Biochemist: The target is glycine cleavage system H protein from Saccharomycetales: MFTRSFFKLTTSTTTTTIPKNRINFINLIRLQSTFKLNNNSIVSNYSKSPILKFTNEHEWISIHPDGTGFIGITNYASDALGDATFIELPIQQIGEEIKNGETISSVESVKSASDIYSPVDGKIIEVNEKLDDSPDLINSDPMGDGWIVKIKIDNNDPTLNDLMDVDSYKTFVENSDH

The starting design is an antibody Fv: VH: EVQLVESGGGLVQPKGSLKLSCAASGFTFINYAMNWVRQAPGKGLEWVARIDNKRRSYVTYYADSVKDRFTISRDDSQSMLYLQMNNLKTEDTAMYYCVRGYRFYWGQGTSVTVSS VL: DIQMTQSPASLSASVGETVTITCRASGNIEGFLAWFQQKQGKSPQLLVYNANTLEDGVPSRFSGSGSGTQYSLKINSLQPEDFGSYYCQHNQGKSYTFGGGTKLEIK

The predicted pose of the binder on its target:
Amino acid sequence: MFTRSFFKLTTSTTTTTIPKNRINFINLIRLQSTFKLNNNSIVSNYSKSPILKFTNEHEWISIHPDGTGFIGITNYASDALGDATFIELPIQQIGEEIKNGETISSVESVKSASDIYSPVDGKIIEVNEKLDDSPDLINSDPMGDGWIVKIKIDNNDPTLNDLMDVDSYKTFVENSDH
Amino acid sequence: EVQLVESGGGLVQPKGSLKLSCAASGFTFINYAMNWVRQAPGKGLEWVARIDNKRRSYVTYYADSVKDRFTISRDDSQSMLYLQMNNLKTEDTAMYYCVRGYRFYWGQGTSVTVSS
Amino acid sequence: DIQMTQSPASLSASVGETVTITCRASGNIEGFLAWFQQKQGKSPQLLVYNANTLEDGVPSRFSGSGSGTQYSLKINSLQPEDFGSYYCQHNQGKSYTFGGGTKLEIK
């Protein structure tokens, strides 16, 4: 594992001991920010009413009323991966159907590599070409401008309810942290 | 900046052969399908061939007009695209462009003239 | 293979006018259509991809529309620099095909 969770590292560099309940509070604040779309990103601003869902493989999908979904990896997954140096973008799969659980992309760092799986059935409609030149967007803004794939989905697909909401994902991550 | 620089064009006799090259830079070449598109003098654009990226197993596609005579290939380590043209015909006379798939950046072209 | 029928083959218009160029596909191409501009002696440049998405840096007076087999490029308030040739292209599936082109001349 180790990619890290527990702490997503402390925000403190002091030698002082933080009380146990304050450590939990700091970790909670960081976990909450890990689970939010970047408000200044094209993903958050794409529509008024995005619905954010998560997988147990640490993908997120932001679902918008017109049937557009943006897909990326969470802050948690990005921290565990380390500094991204390369991403395989599914450029040639634009216009093709993809099934829930199929590999949609992969990302490499000096430390590791991860496959990124589609959270849903749908049709790939766009990729984030900025990641060719700036794979570090995966690290600096994973839930915003570091989005990876745009997919067209059926908003009425009942399997969307099988994805985790924010609270379920938060609990999932906390239970995975030691 | 994306750059595509074609070379290898020239004058060739019918039934002859020629190999075109395209040097690519400014993008992650291995992620993209690559294409050759040609334009005969005073005519429109004609797609010639495509080679898919590594994820798509480098599958190749050809226009009917060049199938079995032309071979597209790529070298991802050198970011190079190639077009081997065999059994050339006068109707193959054109400017040949190297074109990146997706968002379609174009080179400046290399001229091929097939004439006796 | 999908055939693209582009019309008109040539078009003359004055600066400030609005023009529309059309492409018809021989089968459903599901919006996988691009529009290119080619100025004399130059390589083509992308204007629109996915039928209606404007390439970065292209003026907003250009717009694409359409679905299925019928697609259009509209140029509002024509400028002198818009003179040249325009091509549509089907750009998904096994083969790519171009329309025959439209030569736009400014009166």

How does it sit?

Structural biologist: Structures and binding effects alike are computed estimates, untested by experiment. Numbering is sequential along each chain; binder residues carry VH or VL, and the others are the target's. VH CDR-H1 meets Phe86, Ile91 and Asp132, CDR-H2 surrounds Gln92, and CDR-H3 reaches Ile94, Val127 and Glu129. VL lies against Ile94, Gly95, Lys123 and Ile125.

Biochemist: VH Asn31 hydrogen-bonds to Asp132 and the Ile87 backbone. Is VH Asn31→Gln at least as good as the start?

Structural biologist: Yes, it is predicted to be far better and becomes the incumbent. Glutamine keeps both bonds, adds the Leu89 backbone and packs against Phe86, probably thanks to its longer reach. VH Thr28 and VH Ile30 lose their Phe86 packing.

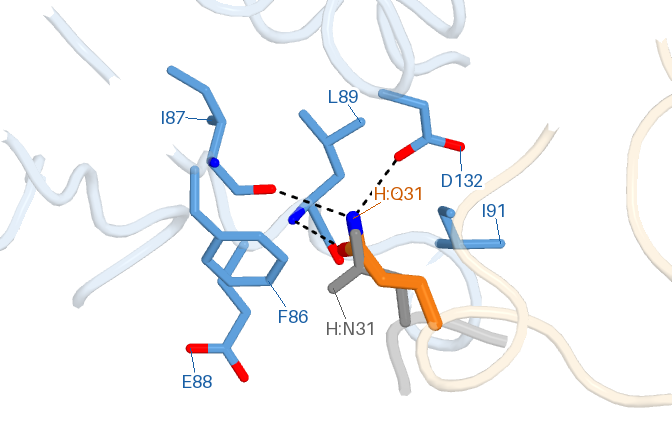
VH Asn31→Gln, with the old side chain gray, the new one orange, and target residues including Phe86, Ile87, Leu89 and Asp132 blue. In every panel, a dashed line is a polar contact in that particular model; the text follows the consensus of the predictions, so the two can differ.

Biochemist: VH Ile30 now lacks a steady contact. Is VH Ile30→Arg an upgrade?

Structural biologist: No, a predicted sidegrade, so the incumbent stays. Arginine rests against Phe86, apparently adding little.

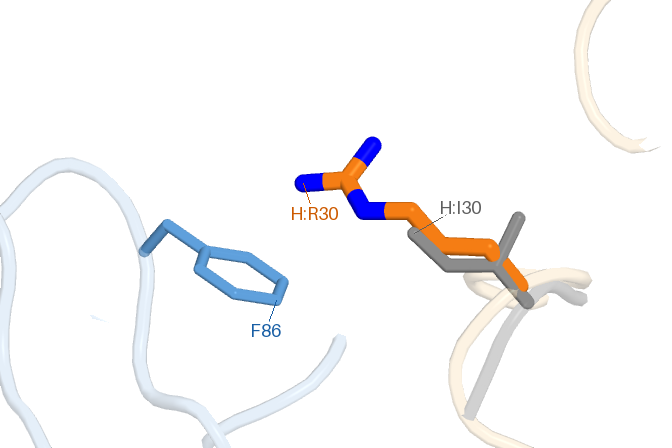
VH Ile30→Arg beside target Phe86.

Biochemist: VH Arg100 and VH Arg103 both form salt bridges with Glu129. What's the likely effect of VH Arg100→Gly with VH Arg103→Lys?

Structural biologist: A large predicted loss, with no reliable placement of the binder. Disturbing the charge pairing may be responsible, but the swaps can't be separated.

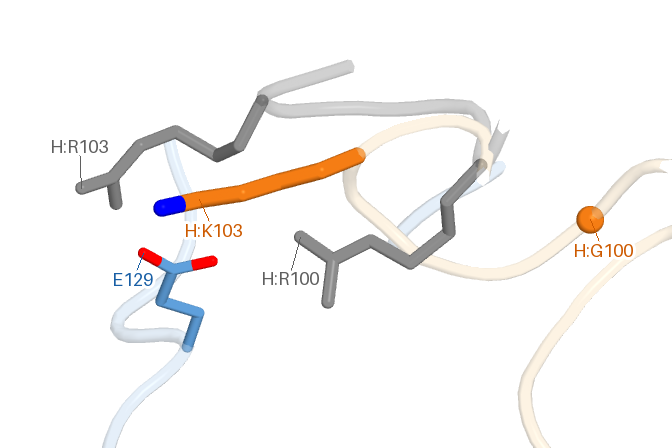
VH Arg100→Gly and VH Arg103→Lys near target Glu129.

Biochemist: VH Gln31 touches Phe86, Ile87, Leu89 and Asp132; VH Arg55 pairs with Glu88 and bonds to Gln93. Say we make VH Gln31→Thr and VH Arg55→Tyr. Gain, loss or no change?

Structural biologist: A large computed loss, and the pose becomes uncertain. Threonine may lack glutamine's reach, or the tyrosine ring may fit poorly.

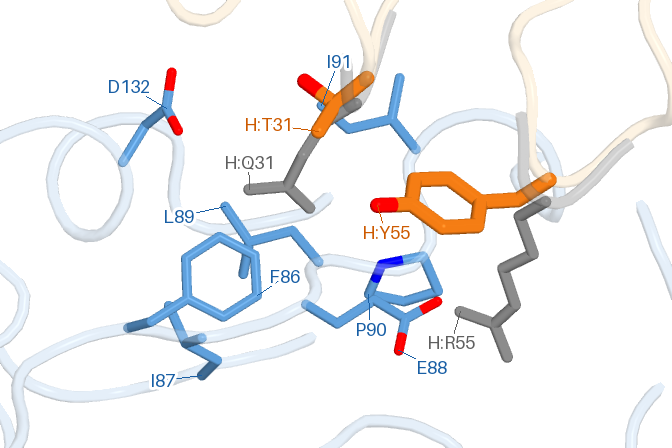
VH Gln31→Thr and VH Arg55→Tyr with target Phe86 through Ile91 and Asp132.

Biochemist: VH Arg100 pairs with Glu129, and VL Asn50 bonds to the Ile125 backbone. Does VH Arg100→Tyr with VL Asn50→Lys compromise binding?

Structural biologist: Yes, modelled binding weakens. Tyrosine finds no stable partner, while lysine pairs with Glu126 but sits near the like-charged Lys150. CDR-H1 also loses contacts with Phe86 and Asp132. The missing Glu129 bridge and the repulsion could both contribute.

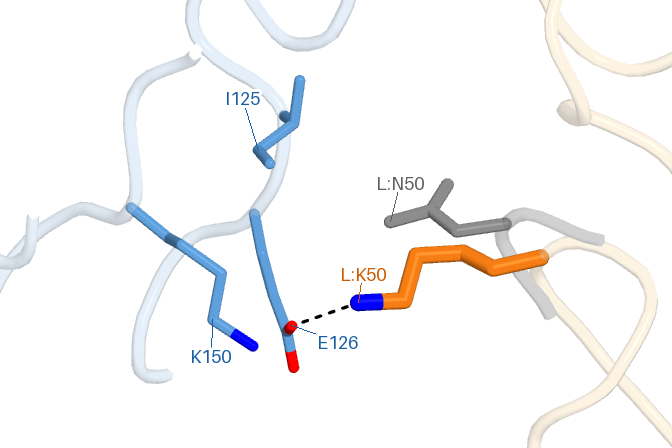
VL Asn50→Lys among target Ile125, Glu126 and Lys150.

Biochemist: VH Thr28 grazes Phe86 and Asp132, and VL Asn50 has its Ile125 bond. Is VH Thr28→His with VL Asn50→Tyr favourable?

Structural biologist: Yes, the prediction is favourable, and both enter the incumbent. Histidine packs against Phe86 and Asp132, hydrogen-bonding to the latter's side chain and backbone. Tyrosine trades the Ile125 bond for packing. The rings plausibly cover more surface, though neither earns sole credit.

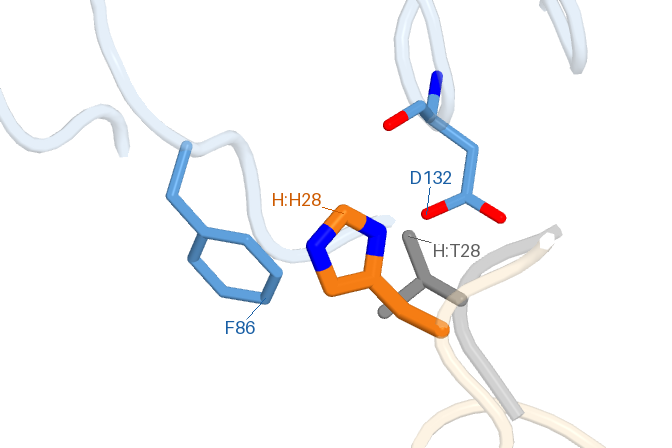
VH Thr28→His beside target Phe86 and Asp132.

Biochemist: VH Asn53 lies against Gln92, bonding through backbone and side chain. Does VH Asn53→Arg at least match the incumbent?

Structural biologist: No, it is predicted to fall far short, without a trustworthy pose. Arginine is probably too long for this close polar fit.

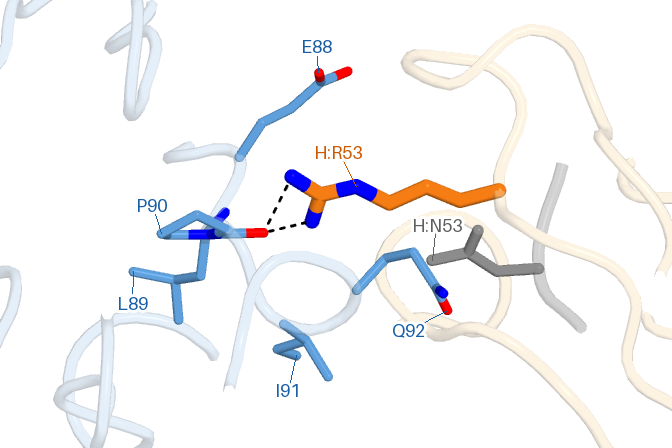
VH Asn53→Arg with target Glu88 through Gln92.

Biochemist: VH Arg56 packs against Gln92, bonds to its backbone and pairs with Glu96. Is VH Arg56→Ser an upgrade?

Structural biologist: More of a computed sidegrade, so it isn't kept. Serine still touches Gln92 and bonds to Gln93, while VH Arg55 gains packing against Pro90 and Gln93, perhaps offsetting the lost bridge.

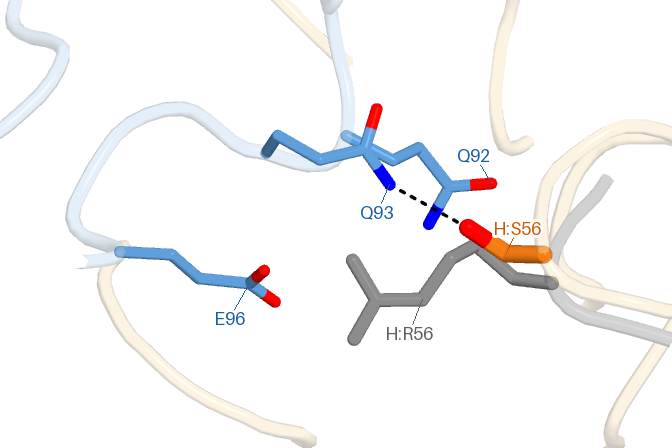
VH Arg56→Ser near target Gln92, Gln93 and Glu96.

Biochemist: VH Tyr32 lies against Ile91 and Asp132, hydrogen-bonding to the latter. What should VH Tyr32→Glu do?

Structural biologist: A large loss is expected. Glutamate only brushes Ile91 and Gln92, and VL Phe32 loses its Ile94 packing. Removing the ring and placing an acid near Asp132 probably both hurt.

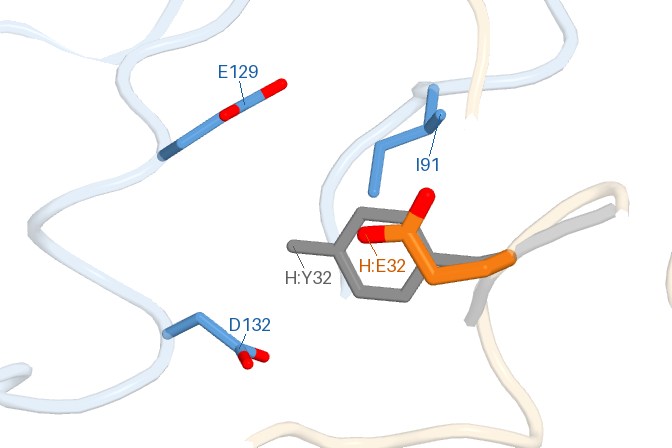
VH Tyr32→Glu among target Ile91, Glu129 and Asp132.

Biochemist: VH Arg56 holds Gln92 and Glu96; VH Tyr102 covers Ile91, Ile94 and Val127, bonding to the Val127 backbone. Suppose we combine VH Arg56→His and VH Tyr102→Gly. Gain, loss or neither?

Structural biologist: No real change is predicted, and the incumbent stands. Histidine packs against Gln92, while glycine merely skims Ile91 and Glu129. The backbones of VH Ala33 and VH Arg103 gain bonds to Gln92 and Glu129 respectively, but the contacts don't fully explain why losing the ring is tolerated.

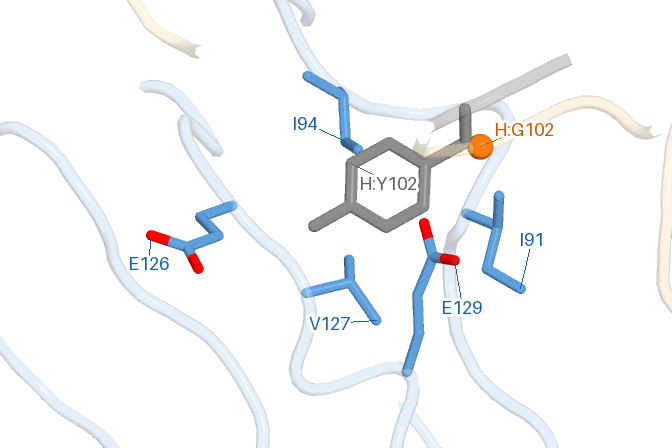
VH Tyr102→Gly with target Ile91, Ile94, Val127 and Glu129.

Biochemist: VH Ala33 rests on Gln92, and framework VL Tyr49 packs against and bonds to Glu126. Does VH Ala33→Gly with VL Tyr49→Phe compromise binding?

Structural biologist: No, it's a predicted improvement and the new incumbent. Glycine hardly reaches Gln92, and phenylalanine keeps the Glu126 packing without the bond. These reduced contacts don't explain the gain, and either swap could be responsible.

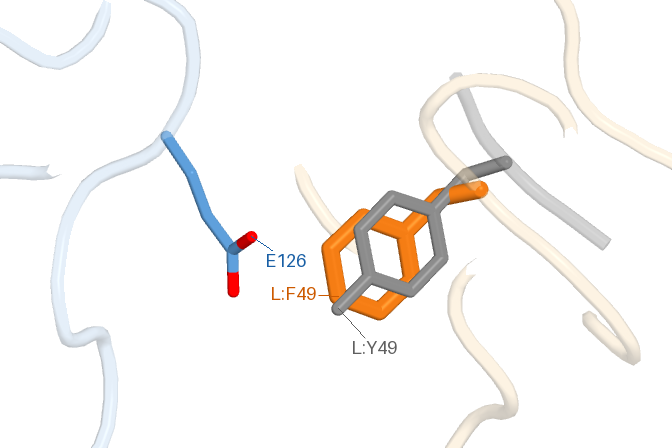
VL Tyr49→Phe beside target Glu126.

Biochemist: VL Phe32 covers Ile94, Gly95, Lys123 and Ile125. Is VL Phe32→Ser favourable?

Structural biologist: No, it is modelled as unfavourable. Serine makes no lasting contact, VL Phe49 leaves Glu126, and VL Tyr50 moves from Ile125 to Ile94. A small polar group probably can't cover this largely hydrophobic patch.

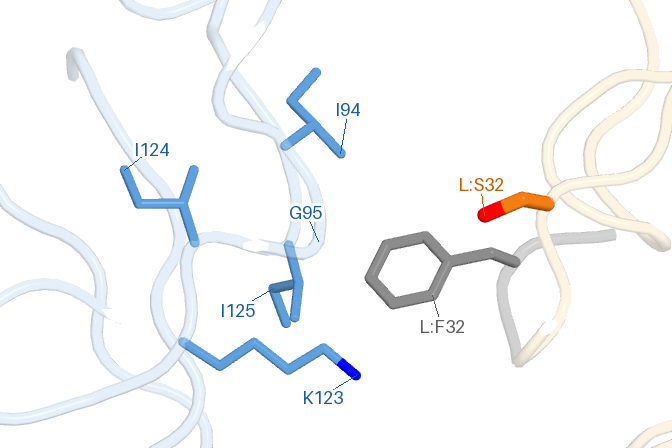
VL Phe32→Ser with target Ile94, Gly95, Lys123 and Ile125.

Biochemist: VH Asp52 touches and bonds to Gln92, while VH Phe104 has no steady target contact. Does VH Asp52→Glu with VH Phe104→Ser clear the incumbent's bar?

Structural biologist: No, its predicted binding falls short. Glutamate retains packing but loses the bond, and the VH Asn53 backbone also releases Gln92. The extra length may disturb that network, or VH Phe104 may support the binder internally.

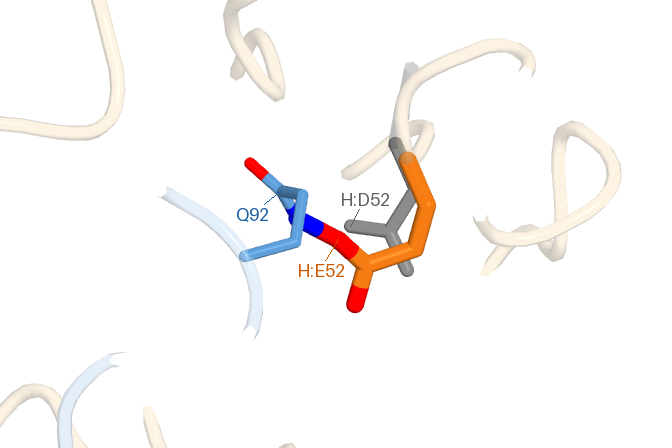
VH Asp52→Glu beside target Gln92.

Biochemist: VH Ile30 still lacks a partner, and VH Arg55 now bonds just to Gln93. Is VH Ile30→Arg with VH Arg55→Asn an upgrade?

Structural biologist: No, a modelled sidegrade, and neither is kept. The new arginine finds no consistent contact, while asparagine bonds to Glu88, seemingly an even trade.

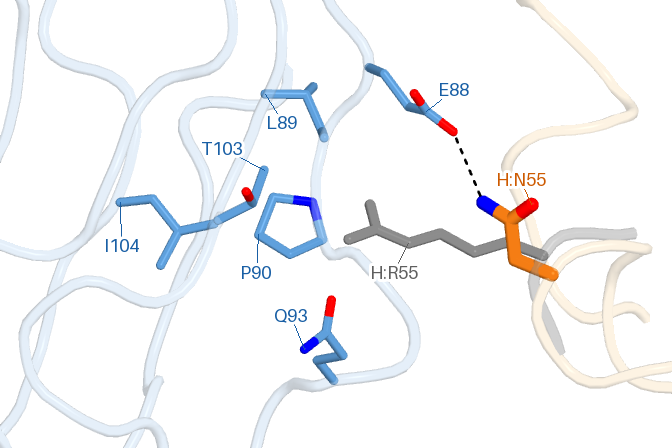
VH Arg55→Asn near target Glu88, Pro90 and Gln93.

Biochemist: In the incumbent, VH Arg103 packs against Glu129. What's the likely effect of VH Arg103→Thr?

Structural biologist: A large predicted loss, leaving no dependable pose. This acidic area may favour a long, positive side chain, though that packing alone hardly explains the size of the drop.

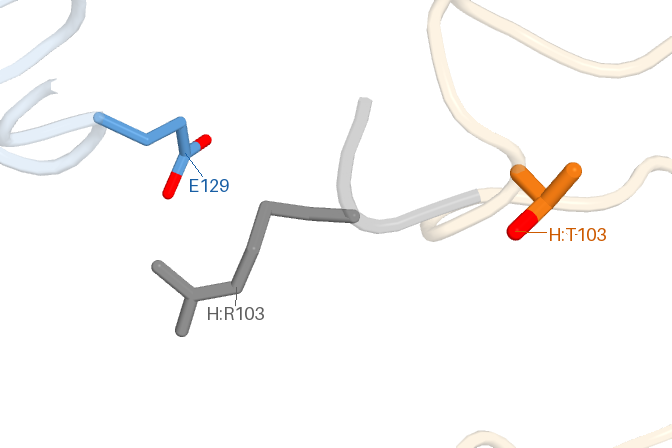
VH Arg103→Thr near target Glu129, laid onto the earlier design's pose.

Biochemist: VH Asn53 still grips Gln92. Say we make VH Asn53→Gln. Gain, loss or no change?

Structural biologist: A computed loss. Glutamine keeps the packing but forfeits the hydrogen bonds. As with arginine, extra length probably spoils the geometry.

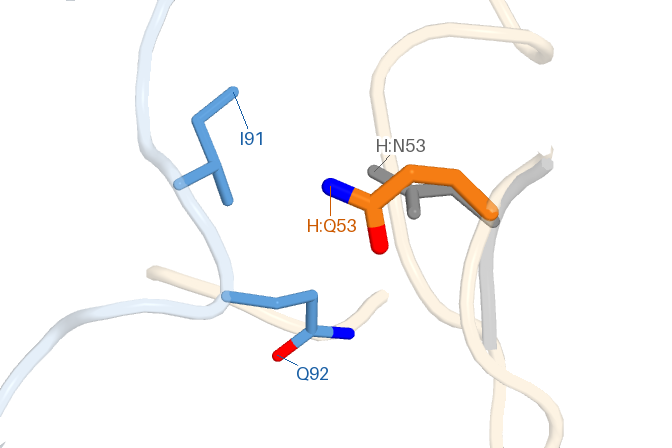
VH Asn53→Gln beside target Ile91 and Gln92.

Biochemist: VH Tyr32 engages Ile91 and Asp132, and VH Asp52 bonds to Gln92. Does VH Tyr32→Asn with VH Asp52→Gly compromise binding?

Structural biologist: Yes, severely, in the prediction. Asparagine only grazes Ile91 and Gln92, and glycine scarcely meets Gln92. Lost packing and hydrogen bonds at either site could account for it.

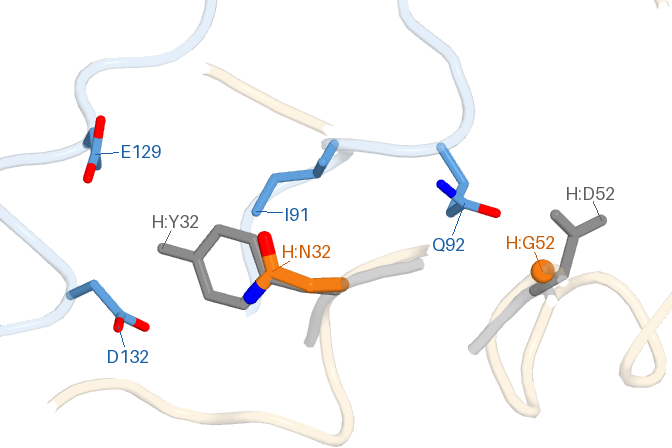
VH Tyr32→Asn and VH Asp52→Gly with target Ile91, Gln92, Glu129 and Asp132.

Biochemist: Which design comes out best?

Structural biologist: The one carrying VH Thr28→His, VH Asn31→Gln, VH Ala33→Gly, VL Tyr49→Phe and VL Asn50→Tyr. It has a confidently modelled interface and is predicted to bind far better than the start: VH: EVQLVESGGGLVQPKGSLKLSCAASGFHFIQYGMNWVRQAPGKGLEWVARIDNKRRSYVTYYADSVKDRFTISRDDSQSMLYLQMNNLKTEDTAMYYCVRGYRFYWGQGTSVTVSS VL: DIQMTQSPASLSASVGETVTITCRASGNIEGFLAWFQQKQGKSPQLLVFYANTLEDGVPSRFSGSGSGTQYSLKINSLQPEDFGSYYCQHNQGKSYTFGGGTKLEIK

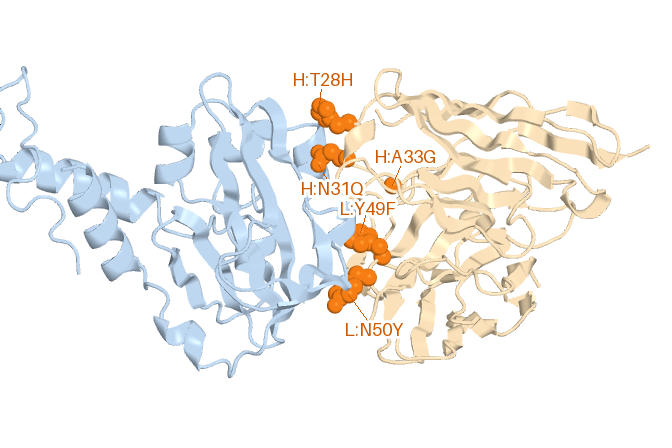
The final complex, with the target pale blue, the binder pale orange and side chains that differ from the start as orange spheres.

Biochemist: So what does this target want?

Structural biologist: Around Phe86, Ile91 and Asp132, the predictions favour side chains that both pack and hydrogen-bond: VH Gln31, the only gain isolated to one swap, aromatic VH Tyr32, and possibly VH His28. Gln92 suits short polar partners, VH Asn53 and probably VH Asp52. Glu129 suits long, positive VH Arg103 and probably VH Arg100. The Ile94 and Ile125 patch favours the ring of VL Phe32, with VL Tyr50 and VL Phe49 nearby, though those two gain only in paired swaps.

VH positions 30, 55, 56 and 102 tolerate the swaps tried, so plentiful contacts needn't make a residue essential. The predictions argue against lengthening VH Asn53, replacing VH Tyr32 or VL Phe32 with smaller polar or acidic residues, and removing the arginines facing Glu129.